Minibinder replacements against a Blautia DUF3168 domain-containing protein

A tyrosine on a strand of the target stood out at this site, with methionine, arginine and phenylalanine side chains of the starting binder gathered around it. The target was a DUF3168 domain-containing protein from Blautia, possibly a single domain of it, and the binder had 75 residues. All structures and outcomes described here were predicted by computation, and none was measured.

Target sequence: MELADIRDWIKTLGVGNHFYIGKLENKKERSVGVYQRQISGGANIALGGLGCTKTASKSVSILIHWTKYANEAEEAAQALYDRLLHVTDLEIAGKHVNYLQLDVPESIDVGTDDNGVYERVIWLTLYYER

Starting binder: SRRERAVAVLRSLAEILREEGMEGLPEEFDAYSEEQLEIQLRRMWKFLKDHPELFEVVRQKLSPEAFEEFERFAQ

Here is the predicted structure of the unmutated complex.
């Protein structure tokens, strides 16, 4: 499961106008970026015992790069968070996602970029069948 | 309260599941709303149903009271 697949799925949730992976290059307002996040331990999880590799995990940071208005950024991030919270029956790139964990209880205010565009972050971990 | 019971169950589950190798679980649950906790408990129940060996470990390690609460939240 690649970051681009996750970005394409995030796009379907209907929050944002521009979707990317990697470093934000053009600083467009109402952009949503997806980054891989490394967690403590860093190992693939073999749920169901030793030698079993049927379930894998991917931890991501979703960057909401919004507008010059803090309330608009908060509202957009909350809308995305709520959609993530209520996702059911998820398949990404032909892989069944059997557990979606929201790693924070709300979006994280990370301030603005150099141009005063407010940004928020949501952390999540996806557990999926290989 | 219902929220406090949900927090207690999730804490116990997270501890057990971390011991079994499930990484990335939140360290704290006190900041989550009751609705968020209930959704996570239902997701966890469905996930464990697909992993019966892991579910049996959870059944054995949770207190009978905590497992009963977990089952109630999963309804």
């Amino acid at each position: 499961m690649e970051l681009a697949d996750i970005r394409d799925w995030i796009k379907t949730l209907g929050v944002g106008n521009h979707f990317y992976i990697g470093k934000l290059e053009n600083k467009k307002e109402r952009s949503v970026g997806v980054y891989q996040r490394q967690i403590s331990g860093g190992a693939n999880i073999a749920l169901g015992g030793l030698g079993c590799t049927k379930t894998a995990s991917k931890s991501v940071s979703i960057l909401i790069h919004w507008t010059k208005y803090a309330n608009e950024a908060e509202e957009a991030a909350q809308a995305l968070y709520d959609r993530l919270l209520h996702v059911t029956d998820l398949e990404i790139a032909g892989k069944h996602v059997n557990y979606l964990q929201l790693d924070v209880p709300e979006s994280i205010d990370v301030g603005t970029d150099d141009n005063g565009v407010y940004e928020r972050v949501i952390w999540l971990t996806l557990y999926y069948e290989r | 309260s219902r929220r406090e019971r949900a927090v207690a169950v999730l804490r116990s589950l997270a501890e057990i599941l971390r011991e079994e190798g499930m990484e990335g679980l939140p360290e704290e649950f006190d900041a989550y709303s009751e609705e968020q906790l209930e959704i996570q408990l239902r997701r966890m129940w469905k996930f464990l149903k697909d992993h019966p060996e892991l579910f049996e470990v959870v059944r054995q390690k949770l207190s009978p009271e905590a497992f009963e609460e977990f089952e109630r939240f999963a309804q």

Each mutant was built on and compared with the baseline, the best design up to that point. Residues belong to the binder unless marked as the target's.

1. The first mutant combined p.Met22Tyr, in a loop, with p.Phe47Trp, in helix 2. Both original residues lay against target Leu47 and Tyr99, with Met22 also reaching target Tyr127 and Phe47 target Asn98. The pair was a large predicted loss for binding. No reliable bound structure emerged, so crowding by the larger rings was only a possible cause.

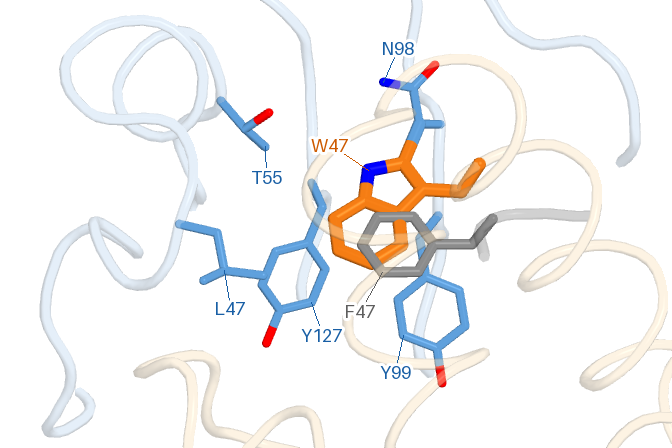
The replacement p.Phe47Trp is shown with the old side chain gray, the new one orange, and target Leu47, Thr55, Asn98, Tyr99 and Tyr127 blue. Here and below, any dashes link polar atoms that lie close in one sampled model; a bond that most other predictions lack is treated as absent in the text.

2. Logged next was p.Gln40Leu, at a helix 2 glutamine that grazed target residues Tyr99 to Leu102. Predicted affinity worsened sharply. The binder could not be placed with confidence, perhaps because leucine offered no hydrogen bond to the backbone of that strand.

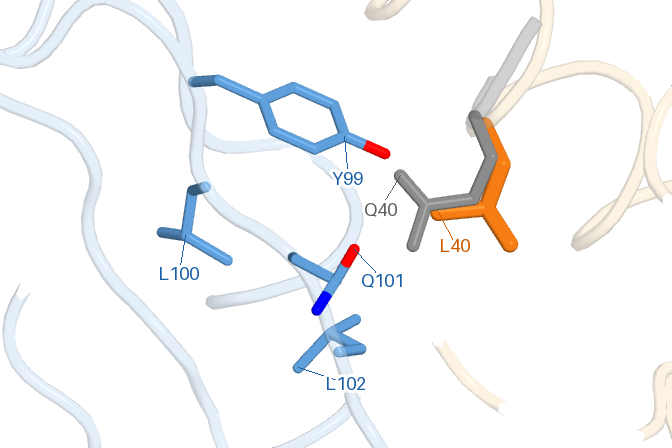
The site of p.Gln40Leu is shown with target Tyr99 to Leu102.

3. The replacements p.Glu23Tyr and p.Glu35Asp came together. Loop residue Glu23 had touched target Ile39 and bonded through its backbone to target Tyr127, while Glu35 in helix 2 hydrogen-bonded to target His86. In this variant, the binder's modelled hold was weaker. Its placement was uncertain, though the shorter aspartate may have struggled to reach the histidine.

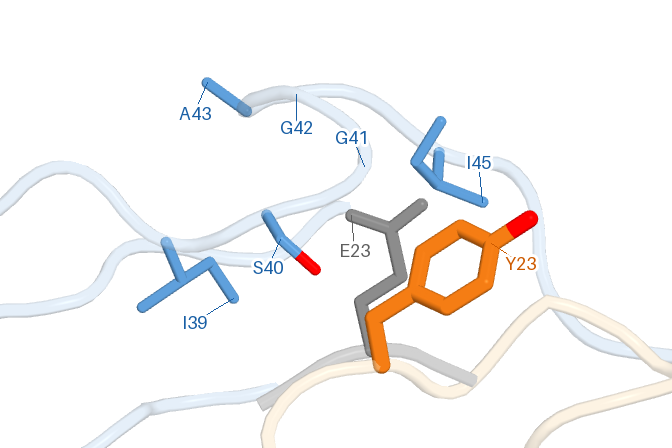
Target Ile39 to Ala43 and Ile45 appear with p.Glu23Tyr.

4. The pair p.Ile16Val, in helix 1, and p.Glu28Gln, in the loop, altered residues with no lasting target contact. Following these replacements, the complex was predicted to be more stable, and both entered the baseline. Neither new residue engaged the target, but Gln36 gained a hydrogen bond to target Tyr81, suggesting an indirect effect.

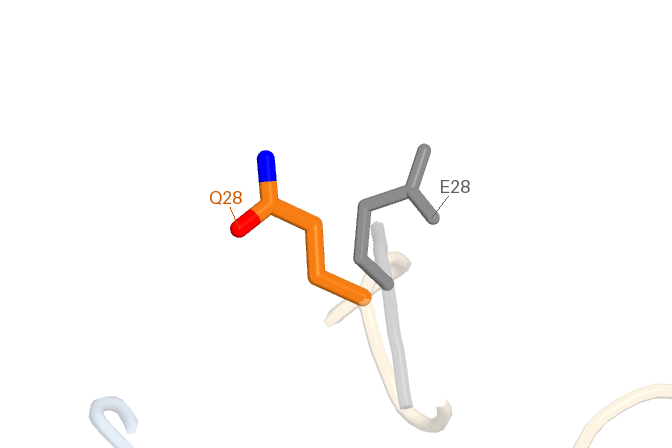
The replacement p.Glu28Gln is shown with no target residue near enough to draw.

5. This mutant carried p.Glu20Tyr and p.Ile39Phe. Glu20 in helix 1 had skimmed target Ala46, and Ile39 in helix 2 had rested on target Leu85. The combination was a large computed loss for binding. It gave no dependable model of the complex, and either ring might have been too bulky.

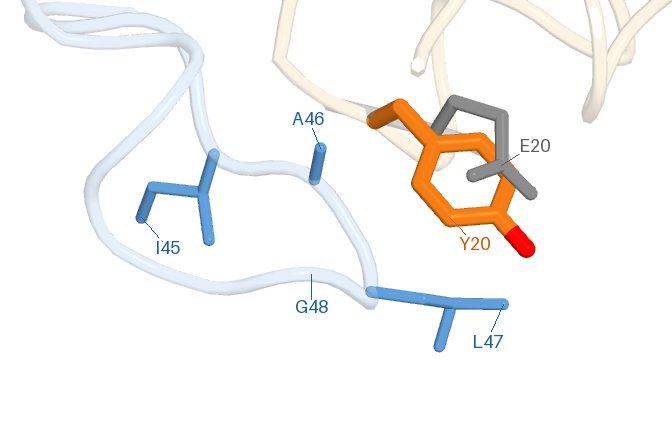
Target Ile45 to Gly48 are drawn beside p.Glu20Tyr.

6. The single replacement p.Glu20Gly removed the side chain that brushed target Ala46. Predicted affinity worsened. Glycine made only marginal contact with target Ala46 and Leu47, so the contacts explained little; its flexibility may have loosened helix 1.

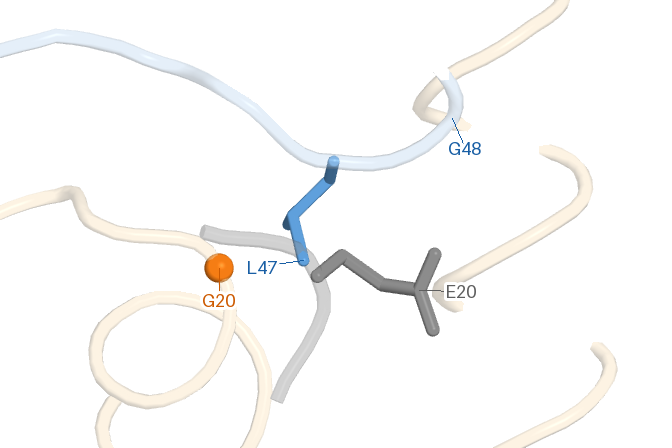
The site of p.Glu20Gly is shown with target Leu47 and Gly48.

7. Here p.Arg5Glu accompanied p.His51Leu. Arg5 in helix 1 had no persistent target contact, whereas loop residue His51 lay against target Leu47 and hydrogen-bonded to target Thr55. The binder's predicted hold was stronger in this variant, which became the baseline. Glu5 stayed out of the interface and Leu51 only grazed the histidine's former partners. The contacts did not explain the gain, and neither replacement could be credited alone.

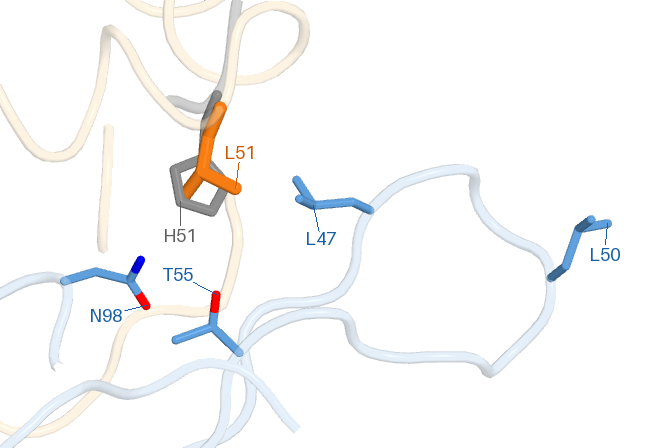
Target Leu47, Leu50, Thr55 and Asn98 appear with p.His51Leu.

8. The replacement p.Leu10Trp enlarged a helix 1 residue that had no regular contact with the target. Following it, the modelled complex was more stable, and Trp10 joined the baseline. The tryptophan lightly touched target Tyr99, Gln40 gained a hydrogen bond to the backbone of target Leu102, and Phe47 settled against target Thr55. The large ring may have helped to seat helix 2.

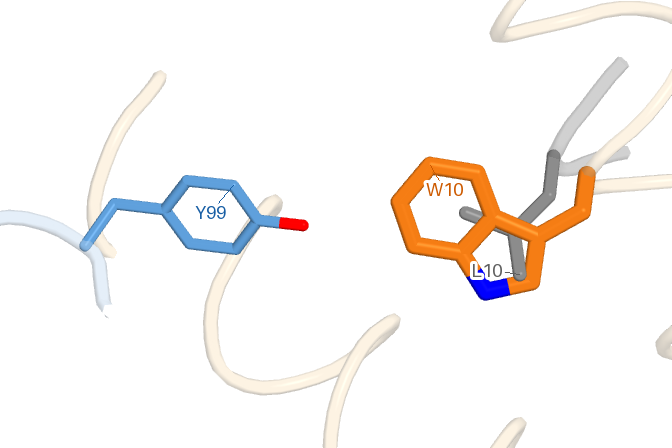
Target Tyr99 is drawn beside p.Leu10Trp.

9. This mutant paired p.Leu25Phe with p.Gln36Met. Loop residue Leu25 had skimmed target Gln101. Gln36, in helix 2, had rested on target Leu85 and hydrogen-bonded to target Tyr81 and the backbone of target Pro105. The pair was a heavy predicted loss for binding. Phe25 pressed against target Gln101, and Met36 touched the glutamine's former partners without its hydrogen bonds. Nonpolar contact apparently could not substitute for the amide, although Phe25 may have contributed.

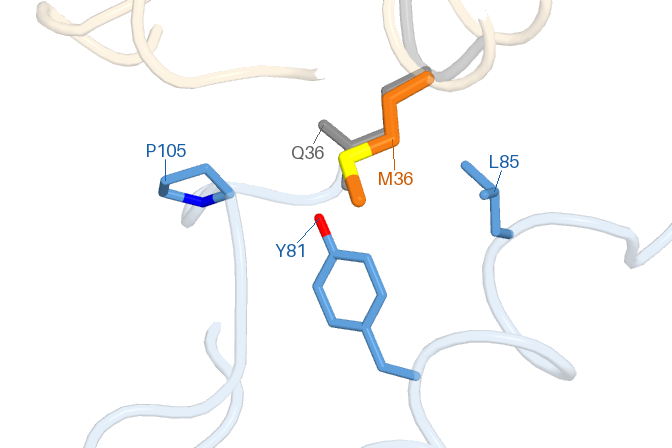
The site of p.Gln36Met is shown with target Tyr81, Leu85 and Pro105.

10. Logged together were p.Pro26Thr, at a loop proline lying on target Gln101, and p.Gln36Leu, at the glutamine linking target Tyr81 and Pro105. Computed affinity worsened. Thr26 touched target Asp103 and bonded to its backbone, a bond that Tyr32 lost, while Leu36 lay against target Leu102 and Pro105. Gln40 switched from target Leu102 to target Tyr99 and Leu100, and the Glu23 backbone bonded to target Tyr127. These new hydrogen bonds may have partly offset the missing amide.

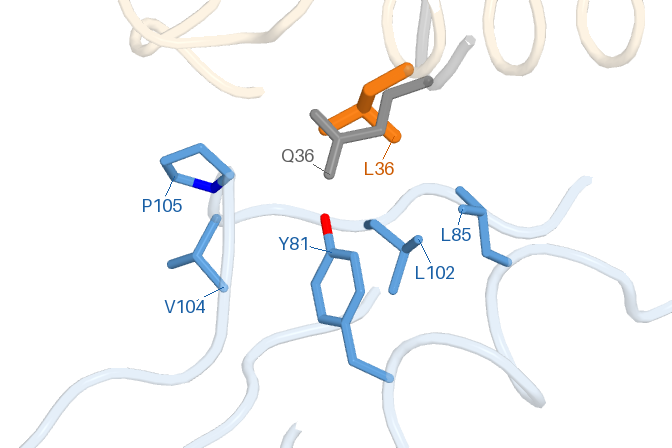
Target Tyr81, Leu85, Leu102, Val104 and Pro105 appear with p.Gln36Leu.

11. In helix 2, p.Gln36Phe replaced the same linking glutamine, and p.Met44Leu replaced a methionine resting on target Tyr99. This variant's predicted hold on the target was much weaker. No trustworthy bound arrangement was found. Lost hydrogen bonds at position 36, or a poorly fitting branched side chain at 44, could have been responsible.

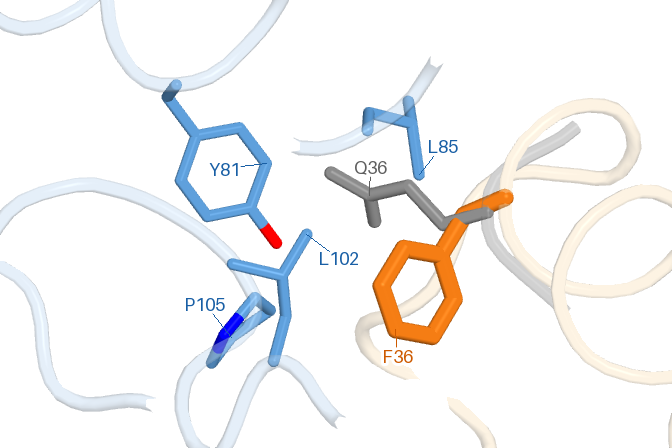
Target Tyr81, Leu85, Leu102 and Pro105 are drawn beside p.Gln36Phe.

12. The loop received p.Met22Ile and p.Glu23Arg. Met22 had lain against target Tyr99 and Tyr127, and Glu23 had hydrogen-bonded to the backbone of target Gly41. Following the pair, the computed complex was less stable. Ile22 only grazed target Tyr127, and Arg23 skirted that residue and target Ile39 to Ala43 without a hydrogen bond. Isoleucine probably lacked methionine's reach, though the two effects were not separated.

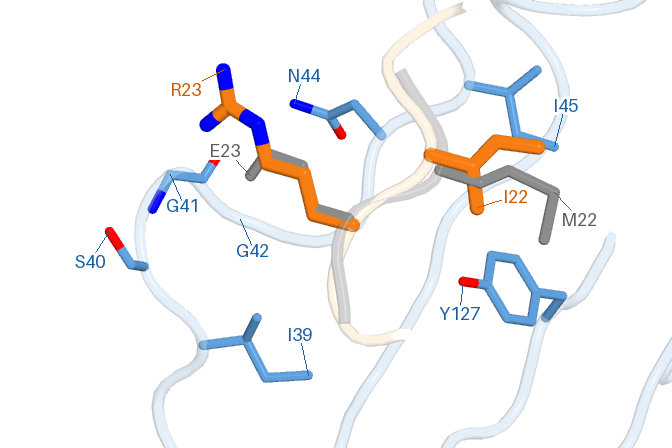
Both p.Glu23Arg and p.Met22Ile are shown with target Ile39 to Gly42, Asn44, Ile45 and Tyr127.

13. Here p.Gln36Phe came with p.Leu51Phe. Gln36 had contacted target Tyr81, Leu85 and Pro105, and Leu51 had brushed target Thr55. The combination was a large modelled loss for binding. Phe36 lay on target Leu85 and Leu102, and Phe51 took over from Phe47 against target Thr55. Tyr32 and Gln40 both lost their bonds to the backbone of target Leu102, although Gln40 and Glu23 formed others. The added bulk may have shifted the binder along the strand.

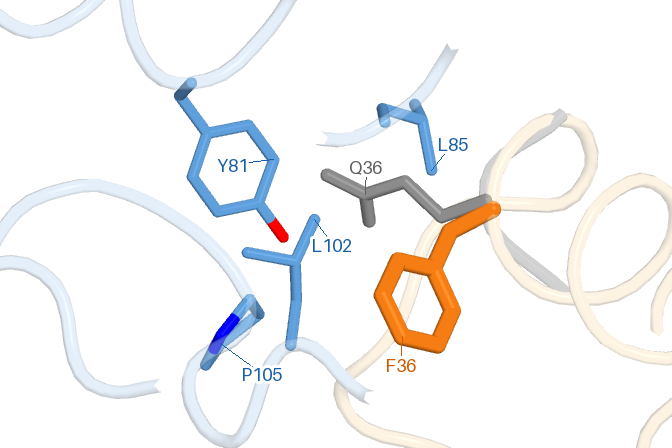
The site of p.Gln36Phe is shown with target Tyr81, Leu85, Leu102 and Pro105.

14. The next entry was p.Arg43Lys, in helix 2. Arg43 had hydrogen-bonded to the backbone of target Leu84, Leu85, Val87 and Leu100 while lying against target Tyr99 and Leu100. Predicted affinity worsened greatly. Lysine kept the bonds around the end of the target helix but lost target Leu100. The bonds from Glu35 to target His86 and from Gln36 to target Tyr81 also disappeared. Charge alone seemed insufficient, probably because bridging helix and strand required arginine's broad guanidinium group.

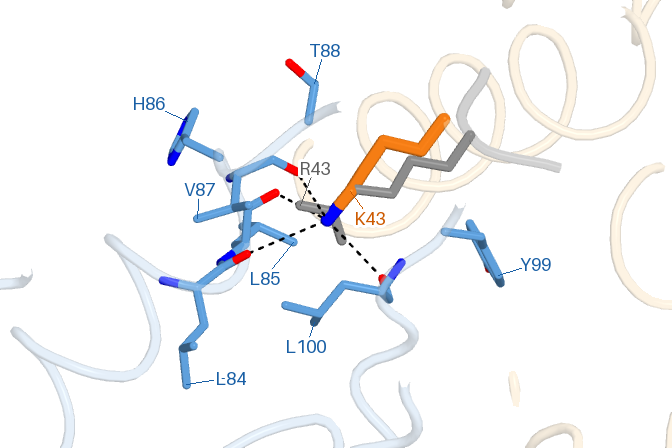
Target Leu84 to Thr88, Tyr99 and Leu100 appear with p.Arg43Lys.

15. The replacement p.Phe47Tyr added a hydroxyl to the ring that sat among target Thr55, Asn98, Tyr99 and Tyr127. In this variant, the binder's expected hold was weaker. Tyr47 hydrogen-bonded to target Thr55 but no longer nestled against it or target Tyr127. The new bond may not have repaid the lost packing and the cost of taking a hydroxyl out of water.

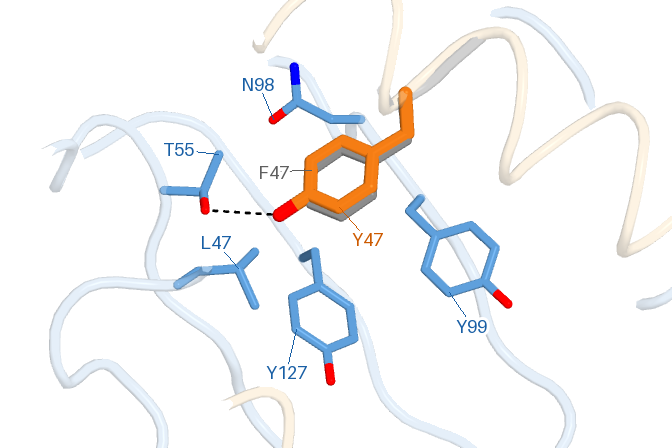
Target Leu47, Thr55, Asn98, Tyr99 and Tyr127 are drawn beside p.Phe47Tyr.

16. This mutant combined p.Tyr32Ile and p.Leu54Ala. Loop residue Tyr32 had hydrogen-bonded to the backbone of target Leu102, Asp103 and Val104 and covered target Val104 and Pro105. Leu54 in helix 3 had no lasting target contact. Following the replacements, the predicted complex was far less stable. Ile32 retained only target Pro105, and Gln40 lost its bond to target Leu102. Losing the tyrosine was the likelier cause, but alanine could also have weakened the binder's fold.

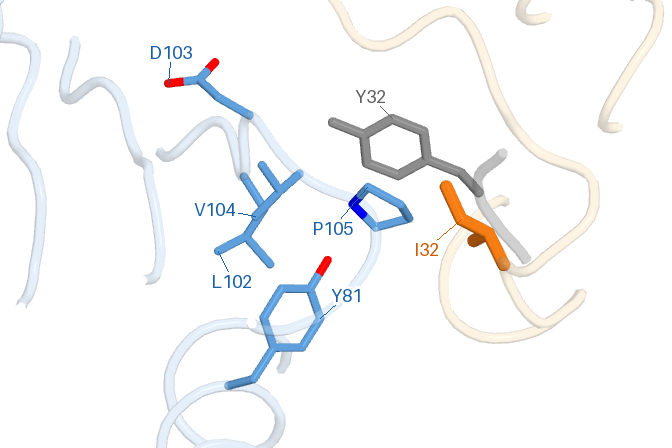
The site of p.Tyr32Ile is shown with target Tyr81 and Leu102 to Pro105.

17. The replacement p.Gln40Ile changed the glutamine that bonded to the backbone of target Leu102. It was a major predicted loss for binding. Ile40 merely skimmed target Tyr99 and Tyr32 lost its bond to target Asp103, although Leu51 reached target Cys52. Together with p.Gln40Leu, this suggested that the strand needed a polar partner here.

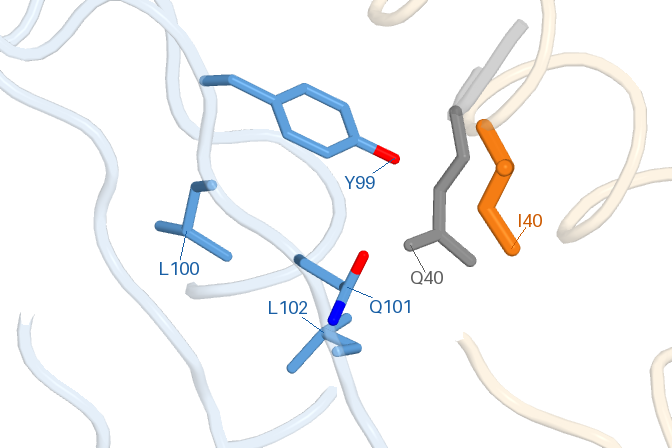
Target Tyr99 to Leu102 appear with p.Gln40Ile.

18. Logged as a pair were p.Glu20Asp and p.Phe47Leu. Glu20 had grazed target Ala46 and Leu50, and Phe47 had contacted target Thr55, Asn98, Tyr99 and Tyr127. Modelled affinity worsened. Asp20 stayed peripheral, and the binder's new leucine kept only target Asn98 and Tyr99. It probably underfilled the ring's space, though aspartate's poor helix propensity may also have mattered.

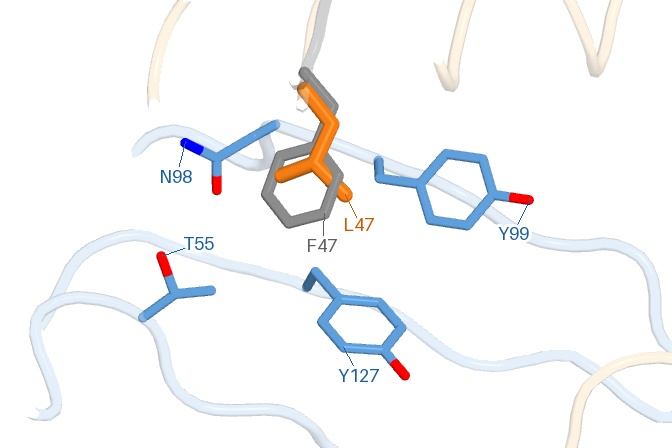
Target Thr55, Asn98, Tyr99 and Tyr127 are drawn beside p.Phe47Leu.

The best design was mutant 8, which carried p.Arg5Glu, p.Leu10Trp, p.Ile16Val, p.Glu28Gln and p.His51Leu. It was predicted to bind far better than the starting binder, and its interface was modelled with confidence.

Final binder: SRREEAVAVWRSLAEVLREEGMEGLPEQFDAYSEEQLEIQLRRMWKFLKDLPELFEVVRQKLSPEAFEEFERFAQ

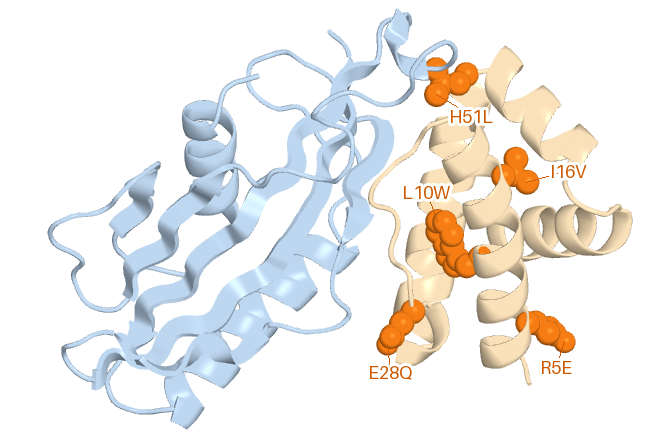
The whole final complex is shown with the target pale blue, the binder pale orange and the side chains that differ from the start as orange spheres.

Overall, the predictions favored a binder that supplied hydrogen bonds to the target's backbone. Single replacements supported arginine at position 43, bridging the target's helix end and strand, and glutamine at 40, beside target Leu102. Paired replacements pointed less directly to tyrosine at 32 and glutamine at 36. Around target Tyr99, the models preferred phenylalanine at 47, and the best design kept flexible methionines at 22 and 44. Predicted gains came from the rim or outside the interface, with only tryptophan at 10 tested alone. The predictions argued against nonpolar side chains at 32, 36 or 40, lysine at 43, glycine at 20, and a change of size or polarity at 47.